# Mutating a minibinder against a DEAD/DEAH box protein

The starting design was a helical minibinder of 93 residues, set against a DEAD/DEAH box protein from Planctomycetota. All structures and binding changes were computed, not measured in the lab.

Target sequence: MPEDPQGLLFGAPKSKSRTLVFDLETQNSFDDVGGRNKMAELKMSVGVTYALETNEFAVYREEEVNALVENLRAASRVIGFNQKHFDYAVLGRYTKLDWSTVKSFDILEDLTRILGHRVKLDSVAAATLGTKKSGHGLQAIEWFRKGDWDTLIKYCKDDVKITSDVWLHGVEKKFVMIETWKEPKKVPVDWK

Starting binder: MTIDEEDELYKILKKQFEELKKIYDKRVKKTGNASPKLIKILDQYYIVLLIYPIYYDDNGNVVEPEDFKKLRKKAKKLVKNFPKIKKILKIEN

This is the structural model for those sequences.
Amino acid sequence: MPEDPQGLLFGAPKSKSRTLVFDLETQNSFDDVGGRNKMAELKMSVGVTYALETNEFAVYREEEVNALVENLRAASRVIGFNQKHFDYAVLGRYTKLDWSTVKSFDILEDLTRILGHRVKLDSVAAATLGTKKSGHGLQAIEWFRKGDWDTLIKYCKDDVKITSDVWLHGVEKKFVMIETWKEPKKVPVDWK
Amino acid sequence: MTIDEEDELYKILKKQFEELKKIYDKRVKKTGNASPKLIKILDQYYIVLLIYPIYYDDNGNVVEPEDFKKLRKKAKKLVKNFPKIKKILKIEN
């Protein structure tokens, strides 16, 4: 296809990176598959990327997962929250891609290194941005099973946007906040 | 451990944490401070509660923490030792 549409003469970013913020939802849970040691039996319902340089979302259903994987592979960097441990593992049923060849930044990984314990994205987002998530993964599985694609896609987009906003805040301000039982805690970061 | 057993453990942890948090609030209101030991115990509960139960995060993703067995052991220890914790903190009733 000669119009393989790369190549907008002036729209193509010659020197610019392509940074994708990524999240996915699953069709099923560990309860459905019989345990945490069965991550390979989880199936993607929807995957969403957000390109920081262009402010564009891309949405992928399970049948489009090969396009998602190619988009992630081709990225200059993939930003996420726990994607190195969870999302890439779920994608392992669909691809043999060696994720170590994908430049990745995992917000949870970095915050856990700094803090000495794990945190939830909702805690970081609430303390840093003042935002709340609109649901959780059991609801996403329910929406998938009902065929409520509009709600499911919006939920995943919202999670990706929250992840993006936390990342951008940390890059700009050189800290994020987390909730604690007392007062919010400032967590210095060196995100670039 | 079954999902029902995990949910019950979480509920007990949360109830115990809330009891200790009320004591903290009362002491701070009354005297302007609370013991470092009470603060340390509340920190321990909070960290466990923040990532427990560990089947799903607030994003709705299925999450398996790196130290799931260690987290569960810590949770059980807190729950089991709650009466002793209250005694050490000189909390009546």
């Amino acid at each position: 296809m000669p119009e393989d549409p790369q190549g907008l003469l002036f729209g193509a970013p010659k020197s610019k990176s392509r940074t994708l913020v990524f999240d996915l939802e699953t069709q099923n849970s560990f309860d459905d598959v019989g345990g945490r040691n069965k991550m390979a039996e989880l199936k993607m319902s929807v995957g969403v990327t957000y390109a920081l340089e262009t402010n564009e979302f891309a949405v992928y259903r399970e049948e489009e997962v090969n396009a998602l994987v190619e988009n992630l592979r081709a990225a200059s960097r993939v930003i996420g929250f726990n994607q190195k441990h969870f999302d890439y593992a779920v994608l392992g049923r669909y691809t043999k891609l060696d994720w170590s060849t994908v430049k990745s930044f995992d917000i949870l990984e970095d915050l856990t290194r700094i803090l000495g314990h794990r945190v939830k994205l909702d805690s970081v987002a609430a303390a840093t941005l003042g935002t709340k998530k609109s649901g959780h993964g059991l609801q996403a599985i329910e929406w998938f099973r009902k065929g409520d694609w509009d709600t499911l896609i919006k939920y995943c987009k919202d999670d990706v946007k929250i992840t993006s906003d936390v990342w951008l805040h940390g890059v700009e301000k050189k800290f994020v906040m987390i909730e604690t039982w007392k007062e919010p805690k400032k967590v210095p970061v060196d995100w670039k | 451990m079954t999902i029902d057993e995990e949910d019950e453990l979480y509920k007990i942890l949360k109830k115990q944490f809330e009891e200790l948090k009320k004591i903290y609030d009362k002491r701070v209101k009354k005297t302007g401070n609370a013991s470092p030991k009470l603060i340390k115990i509340l920190d321990q509960y909070y960290i466990v509660l923040l990532i427990y139960p560990i089947y799903y995060d607030d994003n709705g993703n299925v999450v398996e923490p790196e130290d799931f067995k260690k987290l569960r052991k810590k949770a059980k220890k807190l729950v089991k030792n709650f009466p002793k914790i209250k005694k050490i903190l000189k909390i009546e009733n």

Binder helices 2 and 3 enclosed target W181 with F17, K21, Y24, I39, L42, D43 and Y46. Helix 3 continued past target H117 to K120, and the following loop reached target F30, R36, F86 and K133. Each variant was built on the incumbent, the best design up to that point.

## E64->K

The mutation examined was E64->K, and predicted binding worsened. Loop residue E64 had rested against target R36, whereas the variant could not be placed reliably. Repulsion between lysine and arginine was a plausible cause.

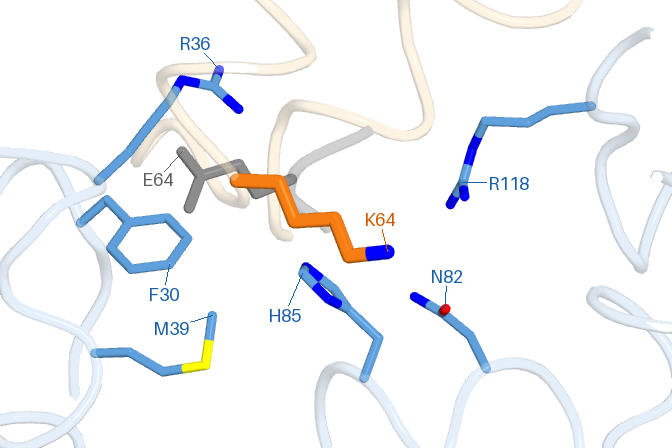
E64->K laid onto the earlier pose near target R36 and R118, with the old side chain gray, the new one orange and target residues blue. The close-ups each come from a single predicted structure, whose polar contacts are dashed; the description keeps to bonds found in a majority of the models.

## F17->H + Y46->I + G60->I

The binder was modified through F17->H + Y46->I + G60->I, and its predicted affinity fell. F17 and Y46 had flanked target W181, Y46 also hydrogen-bonding to the target's E179 backbone, while G60 had grazed target G137. No dependable pose emerged. Poorer packing around the tryptophan may have contributed, but no mutation could be singled out.

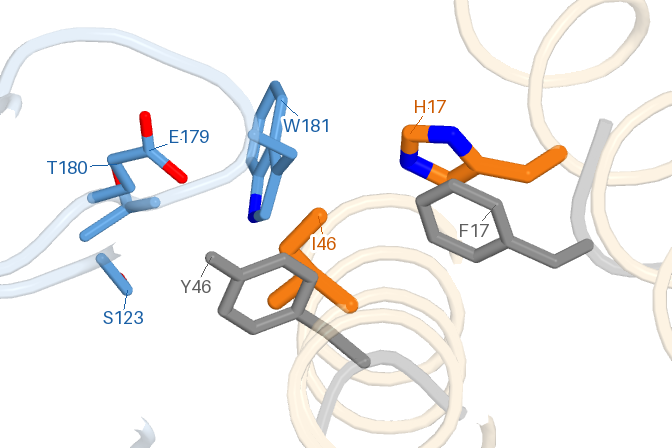
Y46->I and F17->H beside target E179, T180 and W181.

## I39->V + Q44->E + G60->E

Variant I39->V + Q44->E + G60->E increased predicted affinity and became the incumbent. In a shifted pose, E60 formed a salt bridge with target K133 and a backbone hydrogen bond to target N82, despite lying near the target's acidic D23, E25 and D159. The smaller V39 only brushed target W181, and position 44 still made no steady contact.

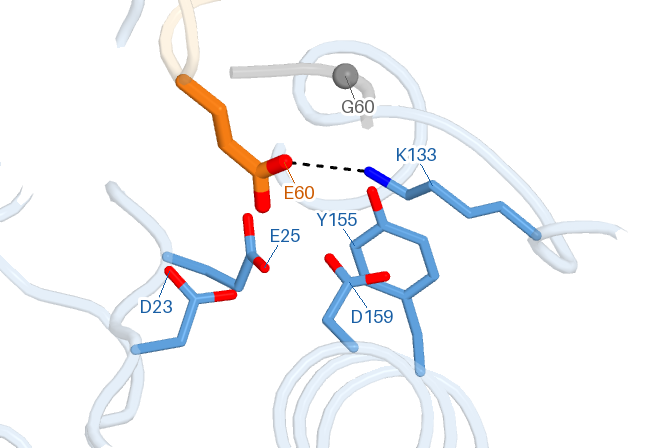
G60->E near target D23, E25, K133 and D159, with the old binder laid onto the new pose.

## E60->G

The consequence of E60->G was weaker predicted binding. The pose moved, and the links to target N82 and K133 disappeared. Because V39 and E44 remained, this reversal isolated a contribution from position 60, where glycine perhaps left the loop too loosely anchored. E60 was kept.

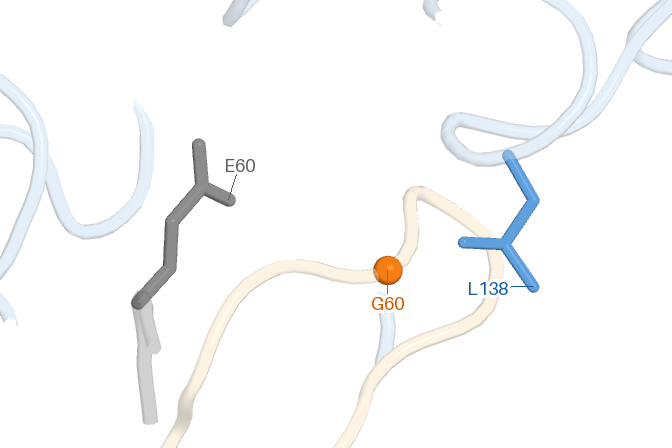
E60->G near target L138, with the old binder laid onto the new pose.

## V62->Y + I91->K

Through V62->Y + I91->K, modelled affinity rose, and both mutations were carried forward. V62 had touched target F30 and F86, with a backbone hydrogen bond to target R118. As the pose shifted, Y62 kept these, reached target M39 and H85, and added a backbone bond to target N82. Position 91 made no steady contact, so better filling by the ring seemed the likelier explanation.

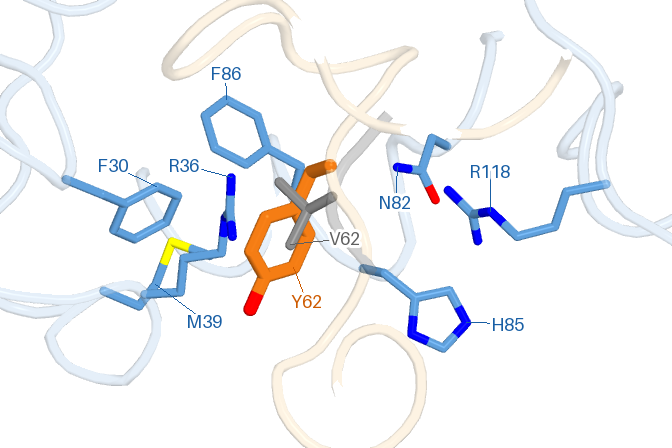
V62->Y among target F30, M39, H85 and F86.

## Y62->L

Variant Y62->L decreased predicted affinity relative to the incumbent. In an altered pose, leucine met target F30, R36 and M39 but lost H85, F86 and the bond to N82. This suggested that the site rewarded tyrosine's size and shape beyond mere hydrophobicity.

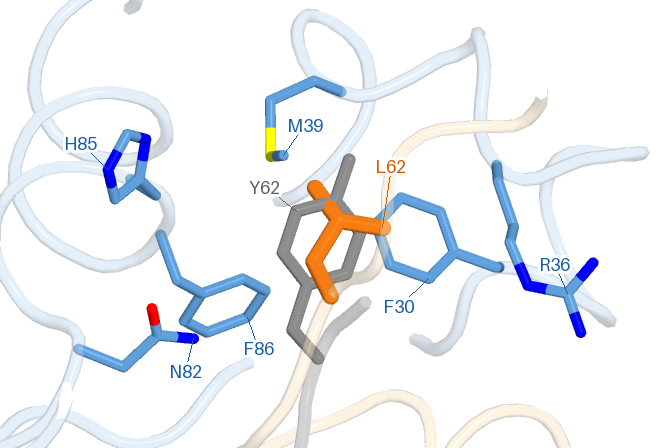
Y62->L among target F30, R36, M39 and F86.

## N59->D

With N59->D, predicted binding held about level, and the incumbent stayed. Aspartate kept the contact with target F86 and gained a backbone hydrogen bond to target N82, but brought negative charge near target D23 and D87. These effects may have cancelled.

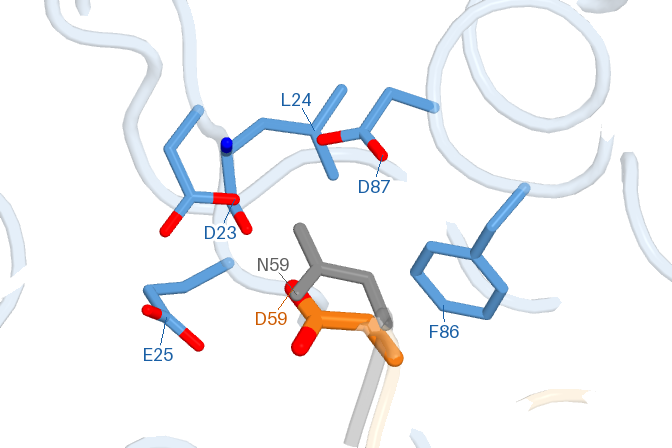
N59->D near target D23, F86 and D87.

## Y24->F + Y46->R + F68->Y

The binder received Y24->F + Y46->R + F68->Y, and its computed affinity fell sharply. Y24 and Y46 had lain against target W181, and F68 against target R36; the variant had no reliable placement. Exchanging an aromatic ring for charged arginine was the most drastic change and a reasonable suspect, though it was not tested alone.

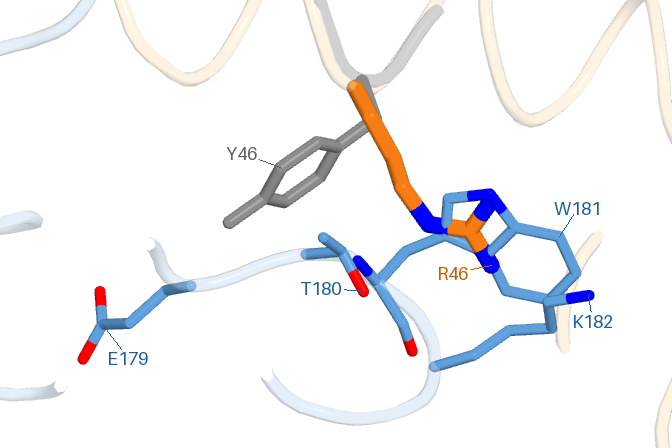
Y46->R laid onto the earlier pose beside target E179, W181 and K182.

## P53->G

Variant P53->G greatly increased predicted affinity and became the incumbent. Proline, in helix 3, had touched target R36, whereas glycine made no steady contact. The binder resettled, bringing L50 and I54 against target K120 and giving Y55 a backbone hydrogen bond to R36, while giving up contacts with target E179 and V119. Proline constrains the backbone and lacks an amide hydrogen, so its removal may have let neighbouring residues fit better.

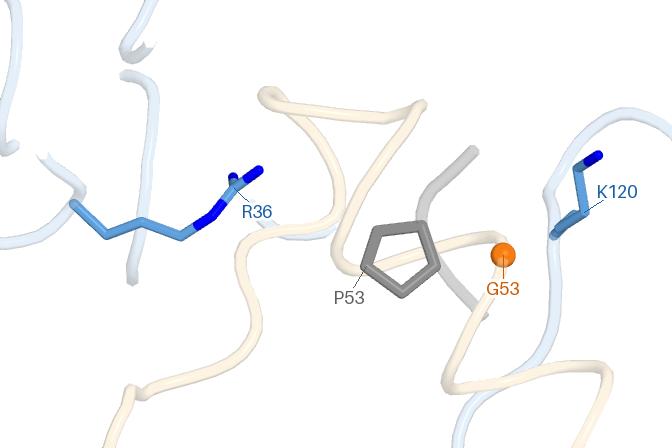
P53->G with target R36 and K120.

## E60->S

Under E60->S, modelled binding was about unchanged, and E60 stayed. Serine preserved the backbone bond to target N82 and the packing against target F86, without placing charge near target D23 and E25. In this pose, glutamate's charge appeared dispensable.

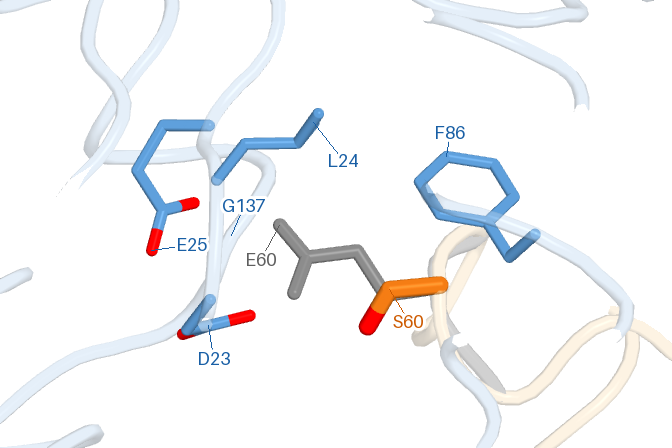
E60->S near target D23, E25 and F86.

## K21->R + Y24->M + D43->E

The binder was altered by K21->R + Y24->M + D43->E, and its expected affinity fell. M24 still packed against target W181, but R21 and E43 only skimmed it, and the hydrogen bond from D43 was gone. Both charges were conserved, hinting that side-chain length and shape mattered here.

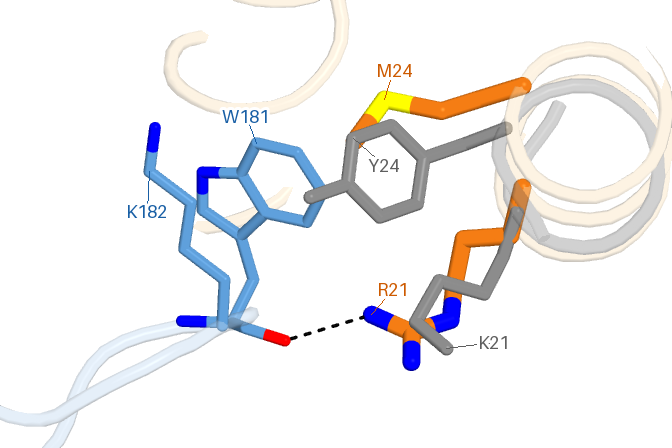
Y24->M and K21->R beside target W181 and K182.

## D43->N + I54->V + Y62->L

Variant D43->N + I54->V + Y62->L put predicted affinity far below the incumbent's. N43 still hydrogen-bonded to target W181, and V54 still met target K120. L62, however, lost tyrosine's packing against target F30, R36, M39 and F86, and neighbouring N61 lost its hydrogen bonds. This agreed with the earlier cost of Y62->L alone, although the other mutations may have deepened it.

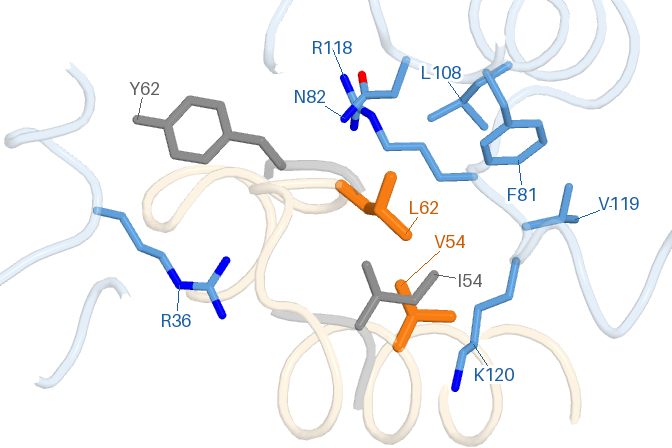
Y62->L and I54->V near target R36, N82, R118 and K120.

## E60->L + N61->Q + V63->I

The result of E60->L + N61->Q + V63->I was poorer predicted binding. L60 and I63 kept their predecessors' packing. Q61 retained a hydrogen bond to the target's V119 backbone and reached target L108, but lost the bond to target R118. N59 and Y62 also lost hydrogen bonds, suggesting a disturbance across the loop.

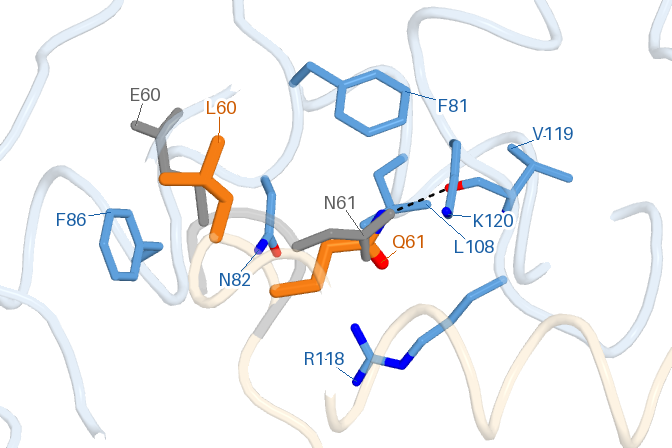
N61->Q and E60->L near target F86, L108, R118 and V119.

## I51->Y + N61->I

Through I51->Y + N61->I, modelled affinity fell. Y51 turned glancing contacts with target H117 and R118 into packing and bonded to the R118 backbone. I61 lay against target L108 and R118, but its nonpolar side chain could not replace asparagine's hydrogen bonds to target R118 and V119. That loss may have outweighed the new contacts.

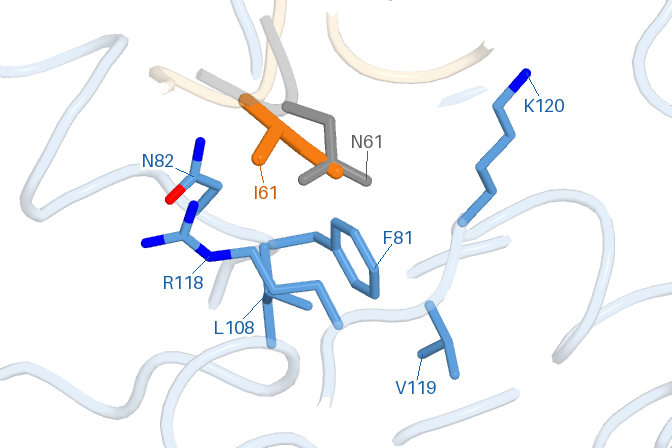
N61->I among target L108, R118 and V119.

## Y46->F + L50->G + E60->Y

Variant Y46->F + L50->G + E60->Y decreased predicted affinity steeply. F46 maintained packing against target T180 and W181, but G50 had no side chain to meet target K120. Y60 exchanged target N82 and F86 for K133, while N59 and N61 each lost a hydrogen bond. The damage could have arisen in the helix, the loop or both.

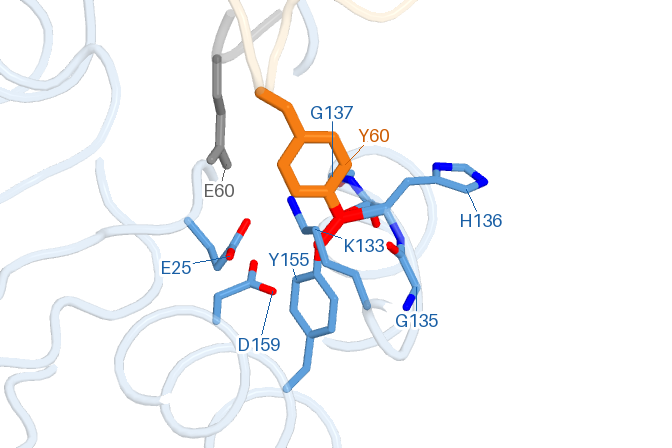
E60->Y near target E25, K133 and D159.

## Y24->F + I47->F + I51->T

With Y24->F + I47->F + I51->T, computed binding worsened. F24 still met target W181, F47 still met target H117, and T51 remained marginal beside target R118. Such similar contacts did not explain the decline.

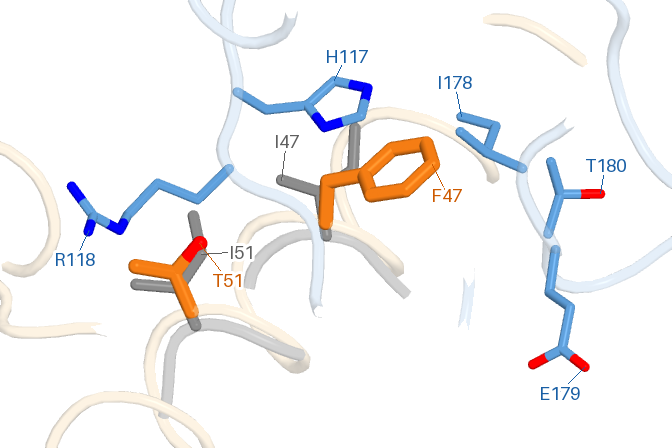
I47->F and I51->T beside target H117 and R118.

## The resulting design

The best design carried I39->V + Q44->E + P53->G + G60->E + V62->Y + I91->K. Its interface was modelled with confidence, and its predicted binding was far better than the starting design's.

Final binder: MTIDEEDELYKILKKQFEELKKIYDKRVKKTGNASPKLVKILDEYYIVLLIYGIYYDDNENYVEPEDFKKLRKKAKKLVKNFPKIKKILKKEN

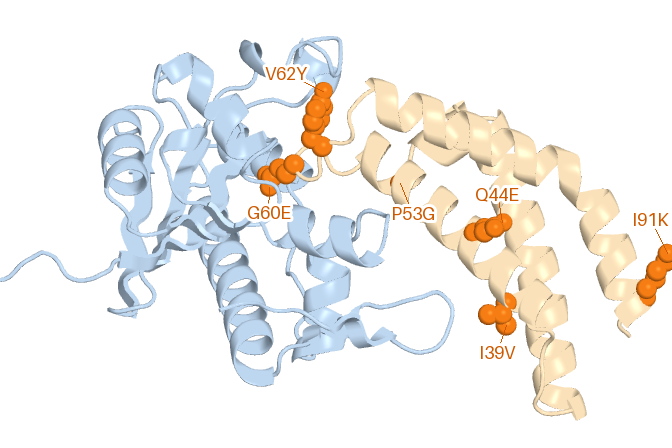
The final complex, with the target pale blue, the binder pale orange and side chains differing from the start as orange spheres.

## What the target favored

The predictions favored a snug enclosure for target W181, built from aromatic binder residues at 17, 24 and 46, packing from K21 and L42, and a short hydrogen-bonding side chain at 43. Along helix 3, aliphatic I47 met target H117, and L50 and I54 met target K120. Glycine was strongly preferred to proline at 53.

In the binder's loop, they favored tyrosine at 62 against target F30, R36, M39 and F86, and asparagine at 61 to bond with target R118 and V119. Position 60 accepted glutamate or serine, each with a backbone bond to target N82, and position 59 tolerated asparagine or aspartate.

The clearest choices to avoid were glycine at 60, leucine at 62 and lysine at 64, each of which lowered predicted affinity on its own. Evidence from combined mutations, necessarily less certain, also argued against replacing N61, stripping the side chain from L50, lengthening D43 or losing the aromatic ring at 46.